# Matching a minibinder to a charged, proline-lined site on a DUF2635 protein

The site on this DUF2635 domain-containing protein from Oxalobacteraceae posed a mixed chemical problem. A short helix placed arginines and aspartates close together, while a neighbouring loop offered proline rings and exposed backbone. A binder had to accommodate both kinds of charge and both kinds of surface.

Target sequence: MTEQKQITPRAGIIVPLPDGNGNLPPEGKALALTSYWYQRQRDGDVTIADLPVPATAPAEILPETPKTKSK

Starting binder, 93 residues: SNSERRSVRIIIDKILNIAEKAFKKGIISKKDKKEIRRLIKELGRLLKEKGEDPREAEPLGYYMGHLFKRPDLSPEEKLRRVRNDLEELIELV

Predicted structure:
Amino acid sequence: MTEQKQITPRAGIIVPLPDGNGNLPPEGKALALTSYWYQRQRDGDVTIADLPVPATAPAEILPETPKTKSK
Amino acid sequence: SNSERRSVRIIIDKILNIAEKAFKKGIISKKDKKEIRRLIKELGRLLKEKGEDPREAEPLGYYMGHLFKRPDLSPEEKLRRVRNDLEELIELV
């Protein structure tokens, strides 16, 4: 029904919501695109991306390091 | 129409004049806030006469207030952002 995007503020930047009801949360929010958000993206204050996909990276990704000796 | 576009241009120039002085000072008076709010409401009225959503102008007031809390931005950059937002409203009229 409503096309939404993930709109995320640049780190450390407080970006007001266009309706005056608070600020964009630092982790971002799924919101409908408007000219306001394009303007904020042009300014470099937010990023606009497709909605996040589930975190599907294997939880078992473990670094394998060669054995080292401390002698 | 040319008459409506001229009216919008006059309002935008007034907002920009107030904003430029305020950004250079780093503060905006209560009187100037009230005048900018009045001018933004007038922009909303003109948008409504063209069949547009009058709330297209509302975000500018909130965003201008935010810009005073951006010490990382120069006054010139703050003014450029406000000018660009306002000029996009002209395209709706």

All structures and effects on binding described here came from a predictive model, not from laboratory experiments. Each candidate was made from the best design so far, the incumbent, and compared with it. Swaps always refer to the binder.

## Helices 3 and 4 and their margins

The first candidate, Pro59Phe + Tyr63Gln + His66Trp + Asp85Gln, scored below the starting design and was dropped. In helix 3, Pro59 had rested on target Pro18 and Tyr36, Tyr63 had hydrogen-bonded to target Asp43 and Asp45, and His66 to the backbone of target Ile14. Asp85, in helix 4, had paired with target Arg40. The variant could not be placed reliably, and no single swap could be blamed.

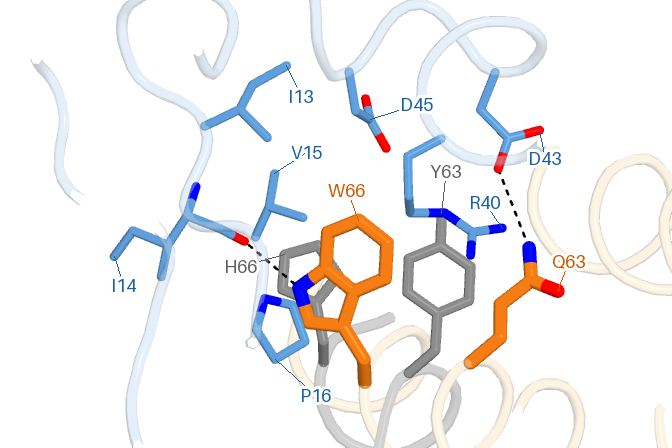
His66Trp and Tyr63Gln near target Ile14, Pro16, Arg40, Asp43 and Asp45, with old side chains in gray, new ones in orange and target residues in blue. These views use one predicted model apiece and draw its polar contacts as dashes; the text counts only contacts that most of the models share.

Arg55Gln was predicted to be harmless but no improvement, and was not kept. Neither side chain made lasting contact with the target from this helix 3 position. Elsewhere, binder Arg70 no longer lay near the like charge of target Arg10, without evident benefit.

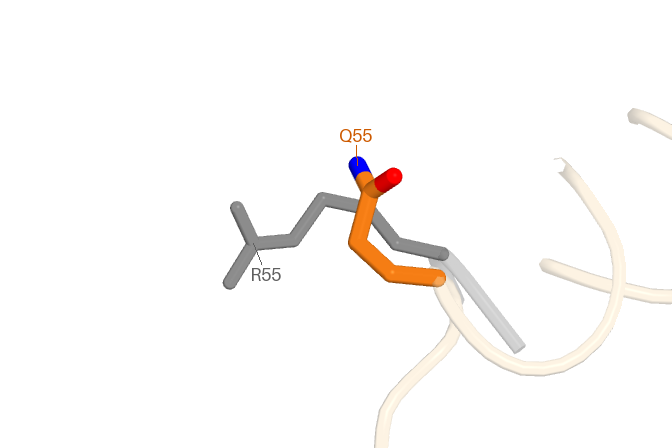
Arg55Gln, with no target residue near enough to draw.

Asp85Arg brought a predicted loss and was rejected. The aspartate had lain against target Gln39 and formed a salt bridge with target Arg40, although it also sat near target Asp43. With arginine, the model found no dependable arrangement. The reversal presumably replaced an attraction to Arg40 with repulsion, outweighing any relief near Asp43.

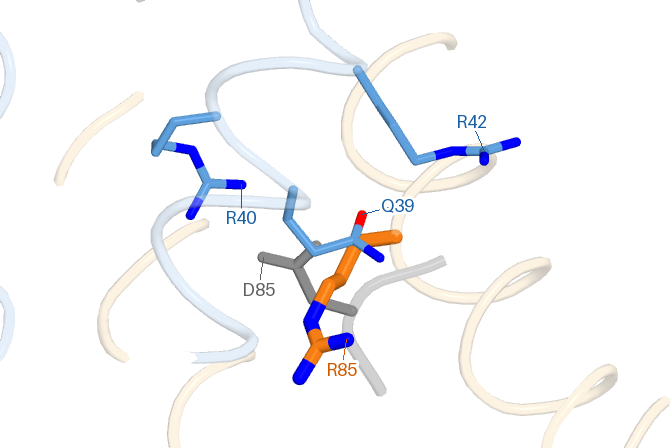
Asp85Arg beside target Gln39, Arg40 and Arg42.

With Asp72Ser, the candidate scored level with the incumbent, which stayed. This loop aspartate had only grazed target Ile13, and serine made no persistent contact, so little was given up. Binder Arg70 again lost its proximity to target Arg10.

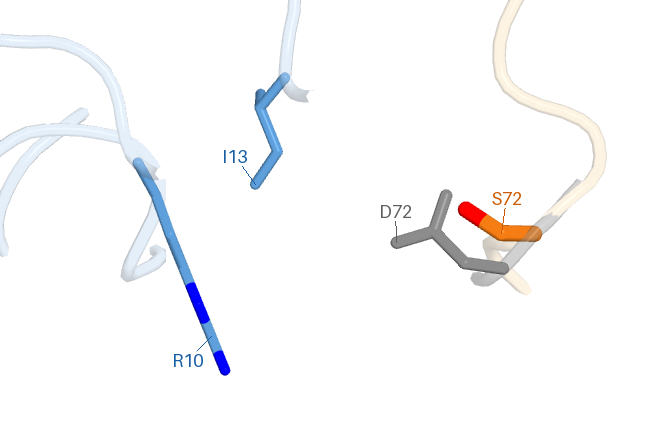
Asp72Ser near target Arg10 and Ile13.

## Helix 1 and the interface from target Pro18 to Arg42

Glu4Ile produced a predicted gain and was carried forward. It replaced an acid with a branched hydrocarbon in helix 1, but neither residue engaged the target consistently. The contacts did not explain the gain.

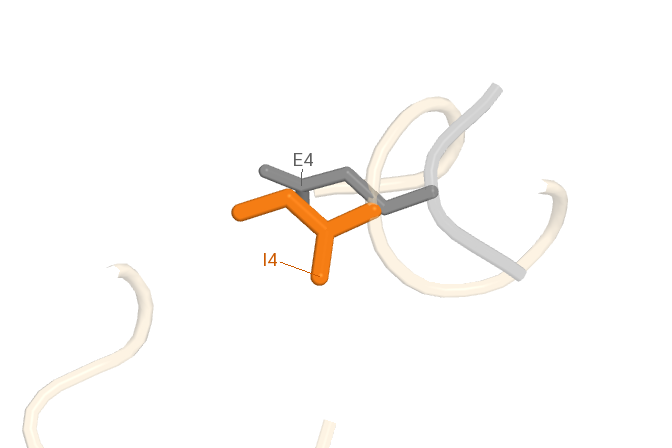
Glu4Ile, with no target residue within drawing range.

After Pro59Thr, the modelled interface improved, giving a new incumbent. Threonine preserved proline's packing against target Pro18 and Tyr36 and added a hydrogen bond to the Pro18 backbone. Proline has no hydrogen-bond donor, whereas threonine can donate while remaining compact, which plausibly explained the gain. Binder Tyr63 also picked up contact with target Tyr36 and lost its hydrogen bond to target Asp43.

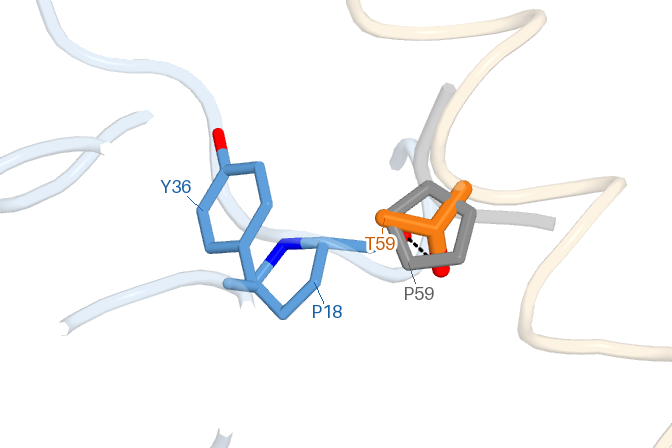
Pro59Thr beside target Pro18 and Tyr36.

Ser3Tyr + Arg37Lys + Glu52Arg + Glu88Asp scored above the incumbent, and all four swaps were retained. Positions 3, 37 and 52, in helix 1, helix 2 and a loop, had no regular target partners before or after. In helix 4, the shorter Asp88 kept the hydrogen bond to target Gln39 and the salt bridge with target Arg42, but no longer packed against Gln39. These contacts offered no clear reason for the gain, and no swap could be credited individually.

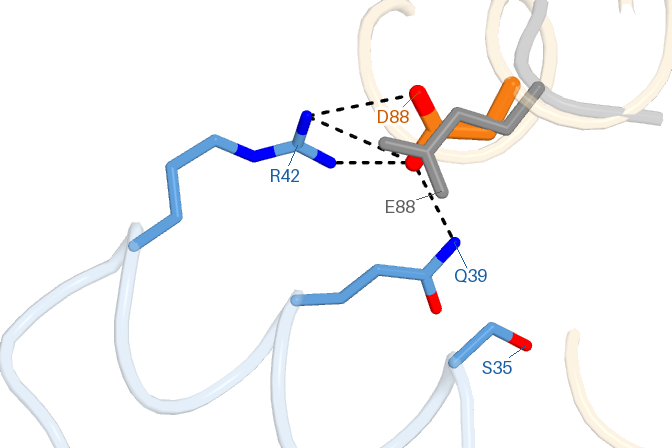
Glu88Asp near target Ser35, Gln39 and Arg42.

## The charged patch around target Asp43 and Asp45

His66Lys + Arg70Asn + Arg81Met + Asp85Tyr caused a large predicted loss and was discarded. In the incumbent, His66 bonded to the target Ile14 backbone, and the loop residue Arg70 paired with target Asp45. From helix 4, Arg81 bridged to target Asp43 and Asp45, and Asp85 to target Arg40 and Arg42. The variant had no trustworthy placement, probably because complementary charges had been removed on both sides of the patch.

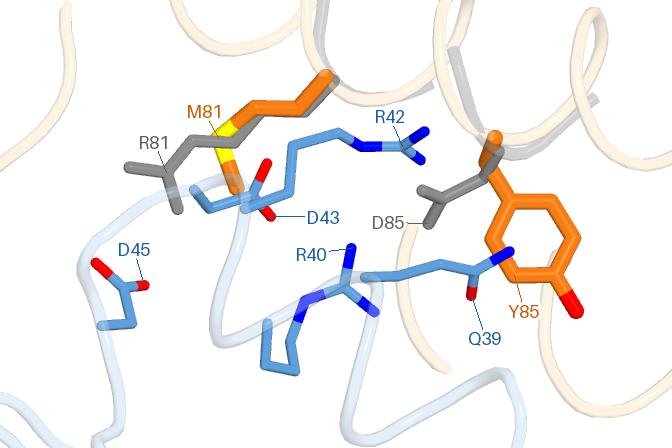
Arg81Met and Asp85Tyr, overlaid on the earlier design's pose, near target Arg40, Arg42, Asp43 and Asp45.

Arg81Met alone was predicted to be harmful and was not adopted. Methionine still lay against target Asp43, but lost the hydrogen bond to its backbone and the salt bridges with target Asp43 and Asp45. Binder Asp85 also came close to the like charge of Asp43. A long nonpolar chain could apparently fill the space without replacing arginine's charge and hydrogen-bond donors.

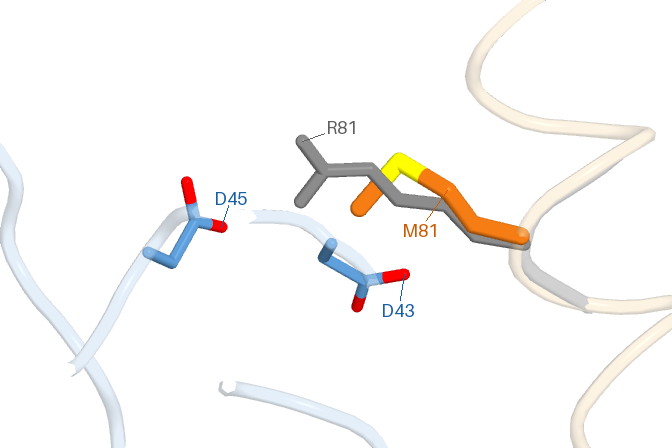
Arg81Met beside target Asp43 and Asp45.

Glu58Arg gave neither a predicted gain nor a loss, leaving the incumbent in place. Although it adjoined Thr59 in helix 3, this position had no stable target contact with either charge, which probably explained why reversal was tolerated here.

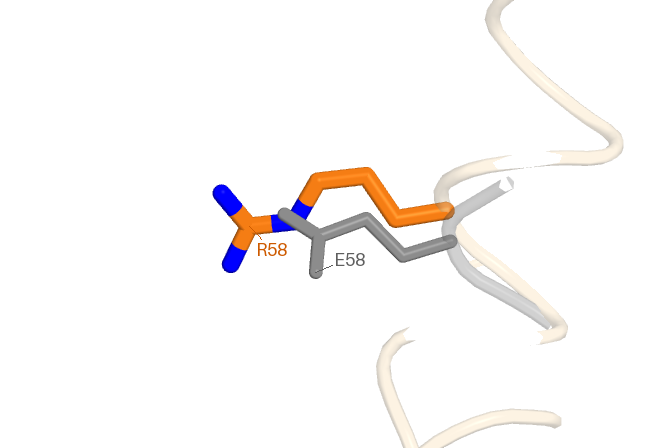
Glu58Arg, with no target residue close enough to show.

The modelled interface deteriorated sharply with Tyr63Gln + His66Tyr + Arg70Thr + Arg81Tyr, which was rejected. Tyr63 had by then been packing against target Pro16 and Arg40 and hydrogen-bonding to Arg40. Its ring was removed together with the histidine facing target Ile14 and both arginines facing target Asp45. The resulting placement was too uncertain to interpret, though the new tyrosines evidently did not compensate.

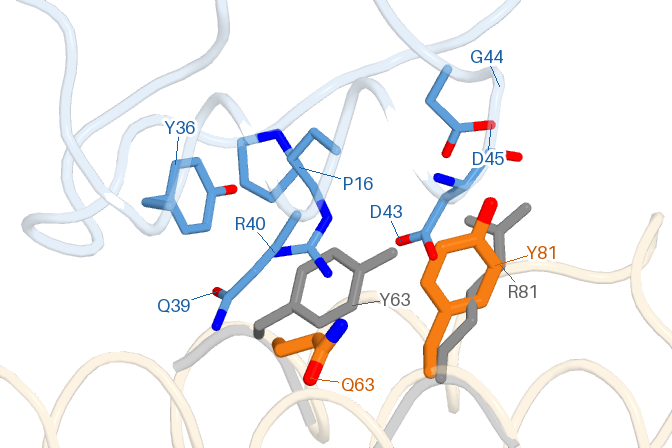
Arg81Tyr and Tyr63Gln, superimposed on the earlier design's pose, near target Pro16, Arg40, Asp43 and Asp45.

Tyr62Ser + Tyr63Asp + Arg81Thr + Asn84Gln scored far below the incumbent and was set aside. Tyr62, in helix 3, had covered target Asp19 and Gly20, while Asn84, in helix 4, had only brushed target Arg42. The binder adopted a different pose, in which none of the new residues held a target contact. Losing both aromatic rings along with Arg81 may have removed too much of what positioned the helices.

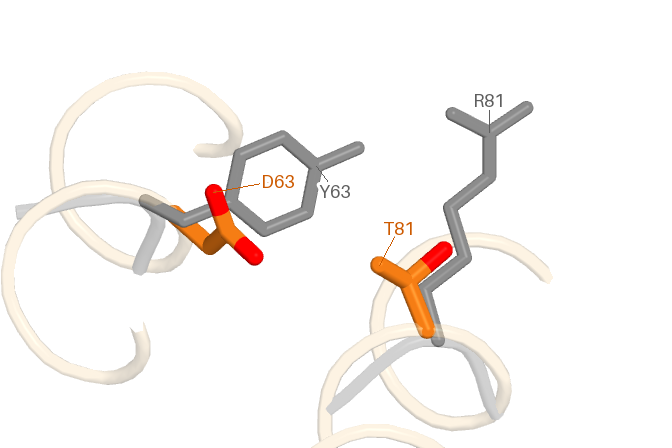
Tyr63Asp and Arg81Thr, with the old binder laid onto the new pose and no target residue near enough to draw.

## The target Ser35 edge and surrounding positions

For Glu56Ser + Thr59Trp + Tyr62Thr + Arg81His, the predicted loss was large, and the incumbent stood. In helix 3, Glu56's hydrogen bond to target Ser35 gave way to a glancing contact. Trp59 packed against target Pro18, Thr34 and Tyr36 but lacked the bond to the Pro18 backbone. Thr62 made such a bond instead, while leaving target Asp19 and Gly20. His81 touched target Asp43 without arginine's salt bridges or backbone bond, and binder Asp85 lay near that same acid. The resemblance to Arg81Met suggested that position 81 contributed to the loss.

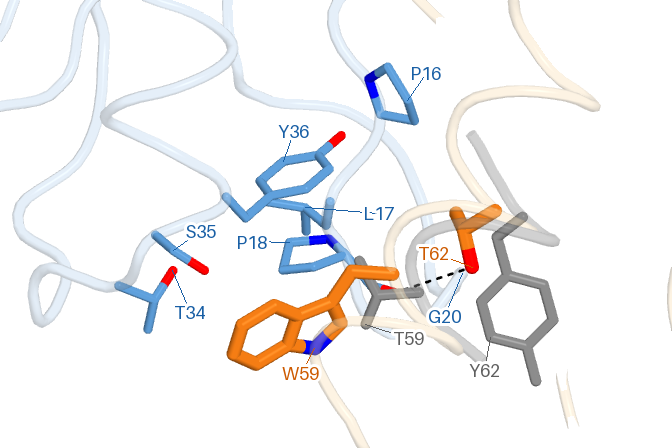
Thr59Trp and Tyr62Thr near target Pro18, Gly20, Thr34 and Tyr36.

Glu56Lys + Thr59Ala + Arg70Tyr + Arg81Ala was predicted to be very harmful and went no further. It replaced the hydrogen-bonding partners of target Ser35 and Pro18 and removed both positive charges that had paired with target Asp45. No convincing complex emerged, so the share of each swap remained unknown.

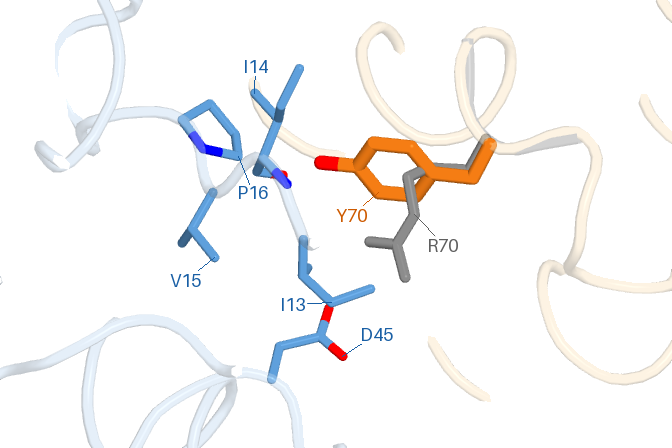
Arg70Tyr, laid onto the earlier design's pose, near target Ile13, Ile14, Pro16 and Asp45.

With Glu56Arg + Asp72Ser + Arg81Thr + Asp88Ser, the modelled interface deteriorated greatly, and the candidate was discarded. Its position on the target was unresolved. Asp72Ser had been tolerated alone, so likelier causes included the loss of Arg81 opposite the target's aspartates and of Asp88 opposite target Gln39 and Arg42. An effect of Arg56 could not be excluded.

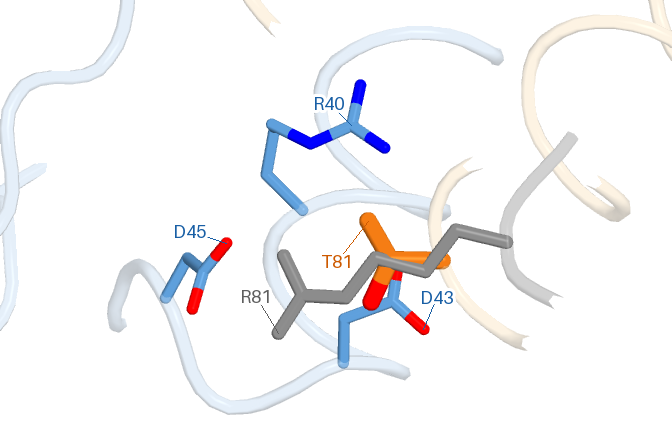
Arg81Thr near target Arg40, Asp43 and Asp45.

Ala19Leu scored about the same as the incumbent and was not kept. The extra hydrocarbon in helix 1 found no target partner, just as alanine had found none. Binder Asp85 came near target Asp43 without an apparent penalty.

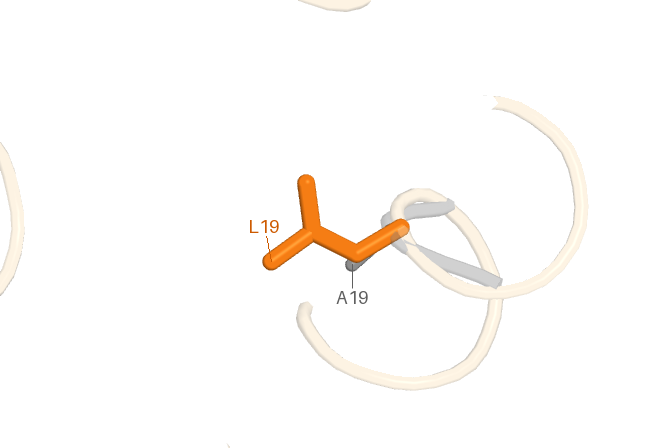
Ala19Leu, with no target residue in drawing range.

The modelled interface was essentially unchanged by Lys48Ala, so lysine remained. Neither residue maintained contact with the target from helix 2, consistent with this charge contributing little to the interaction.

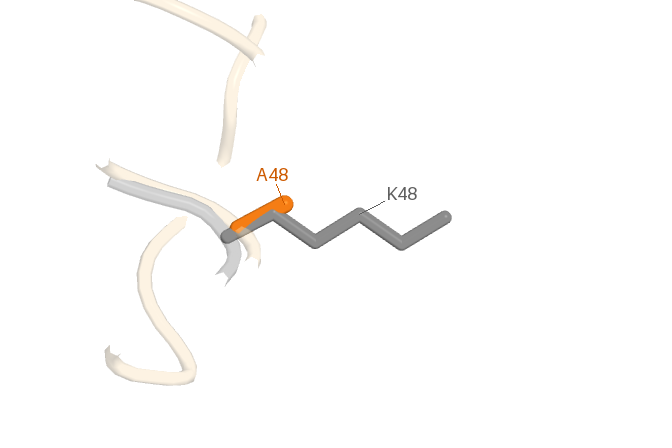
Lys48Ala, with no target residue close enough to include.

Glu56Val was predicted to be harmless, though it did not displace the incumbent. Valine lost the hydrogen bond to target Ser35 and formed nothing in its place. That bond therefore seemed dispensable, and its loss alone was unlikely to explain the earlier combinations involving position 56.

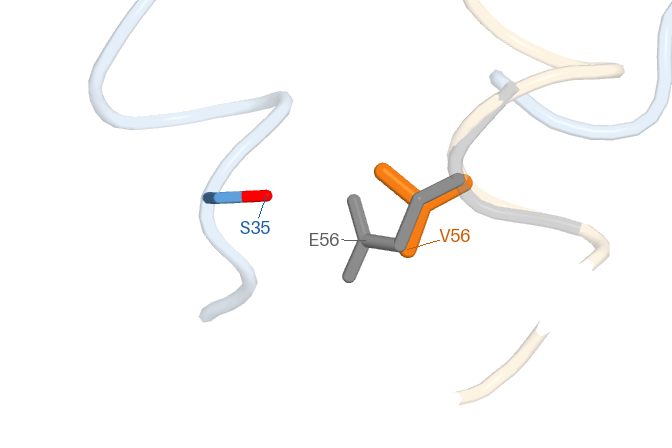
Glu56Val beside target Ser35.

## The interface as a whole

The best design carried Ser3Tyr + Glu4Ile + Arg37Lys + Glu52Arg + Pro59Thr + Glu88Asp. It scored far above the starting binder, and its interface was predicted with confidence.

Final sequence: SNYIRRSVRIIIDKILNIAEKAFKKGIISKKDKKEIKRLIKELGRLLKEKGRDPREAETLGYYMGHLFKRPDLSPEEKLRRVRNDLEDLIELV

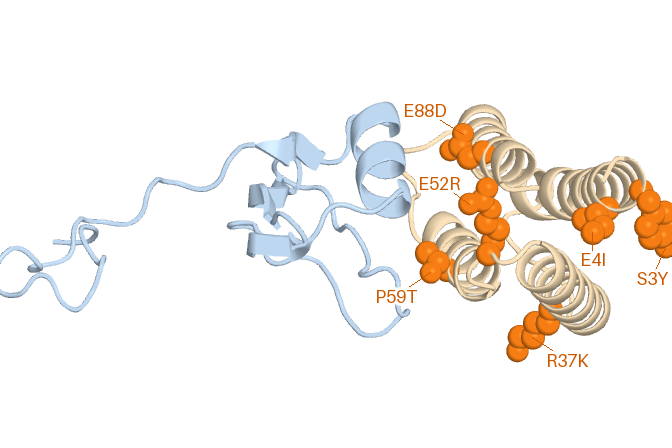
The whole final complex, with the target in pale blue, the binder in pale orange and side chains that differ from the start as orange spheres.

The predictions favored matching each side of the target's charged patch. Single swaps supported arginine at binder position 81, facing target Asp43 and Asp45, and an acid at 85, facing target Arg40 and Arg42. Arg70 also paired with target Asp45, and an acid at 88 met target Gln39 and Arg42, although neither was tested alone.

Along the target's loop, the predictions favored compact, hydrogen-bonding threonine over proline at binder position 59, against target Pro18 and Tyr36. The best design also kept Tyr62 over target Asp19 and Gly20, Tyr63 against target Pro16 and Arg40, and His66 at the target Ile14 backbone. These were changed only in combinations, so their individual importance remained uncertain. Binder position 56 and several outlying positions tolerated change, while the predicted benefit of Ile4 went unexplained. The changes to avoid, according to the predictions, were removing the positive charge at 81, reversing the charge at 85, and stripping several central aromatic or charged contacts at once.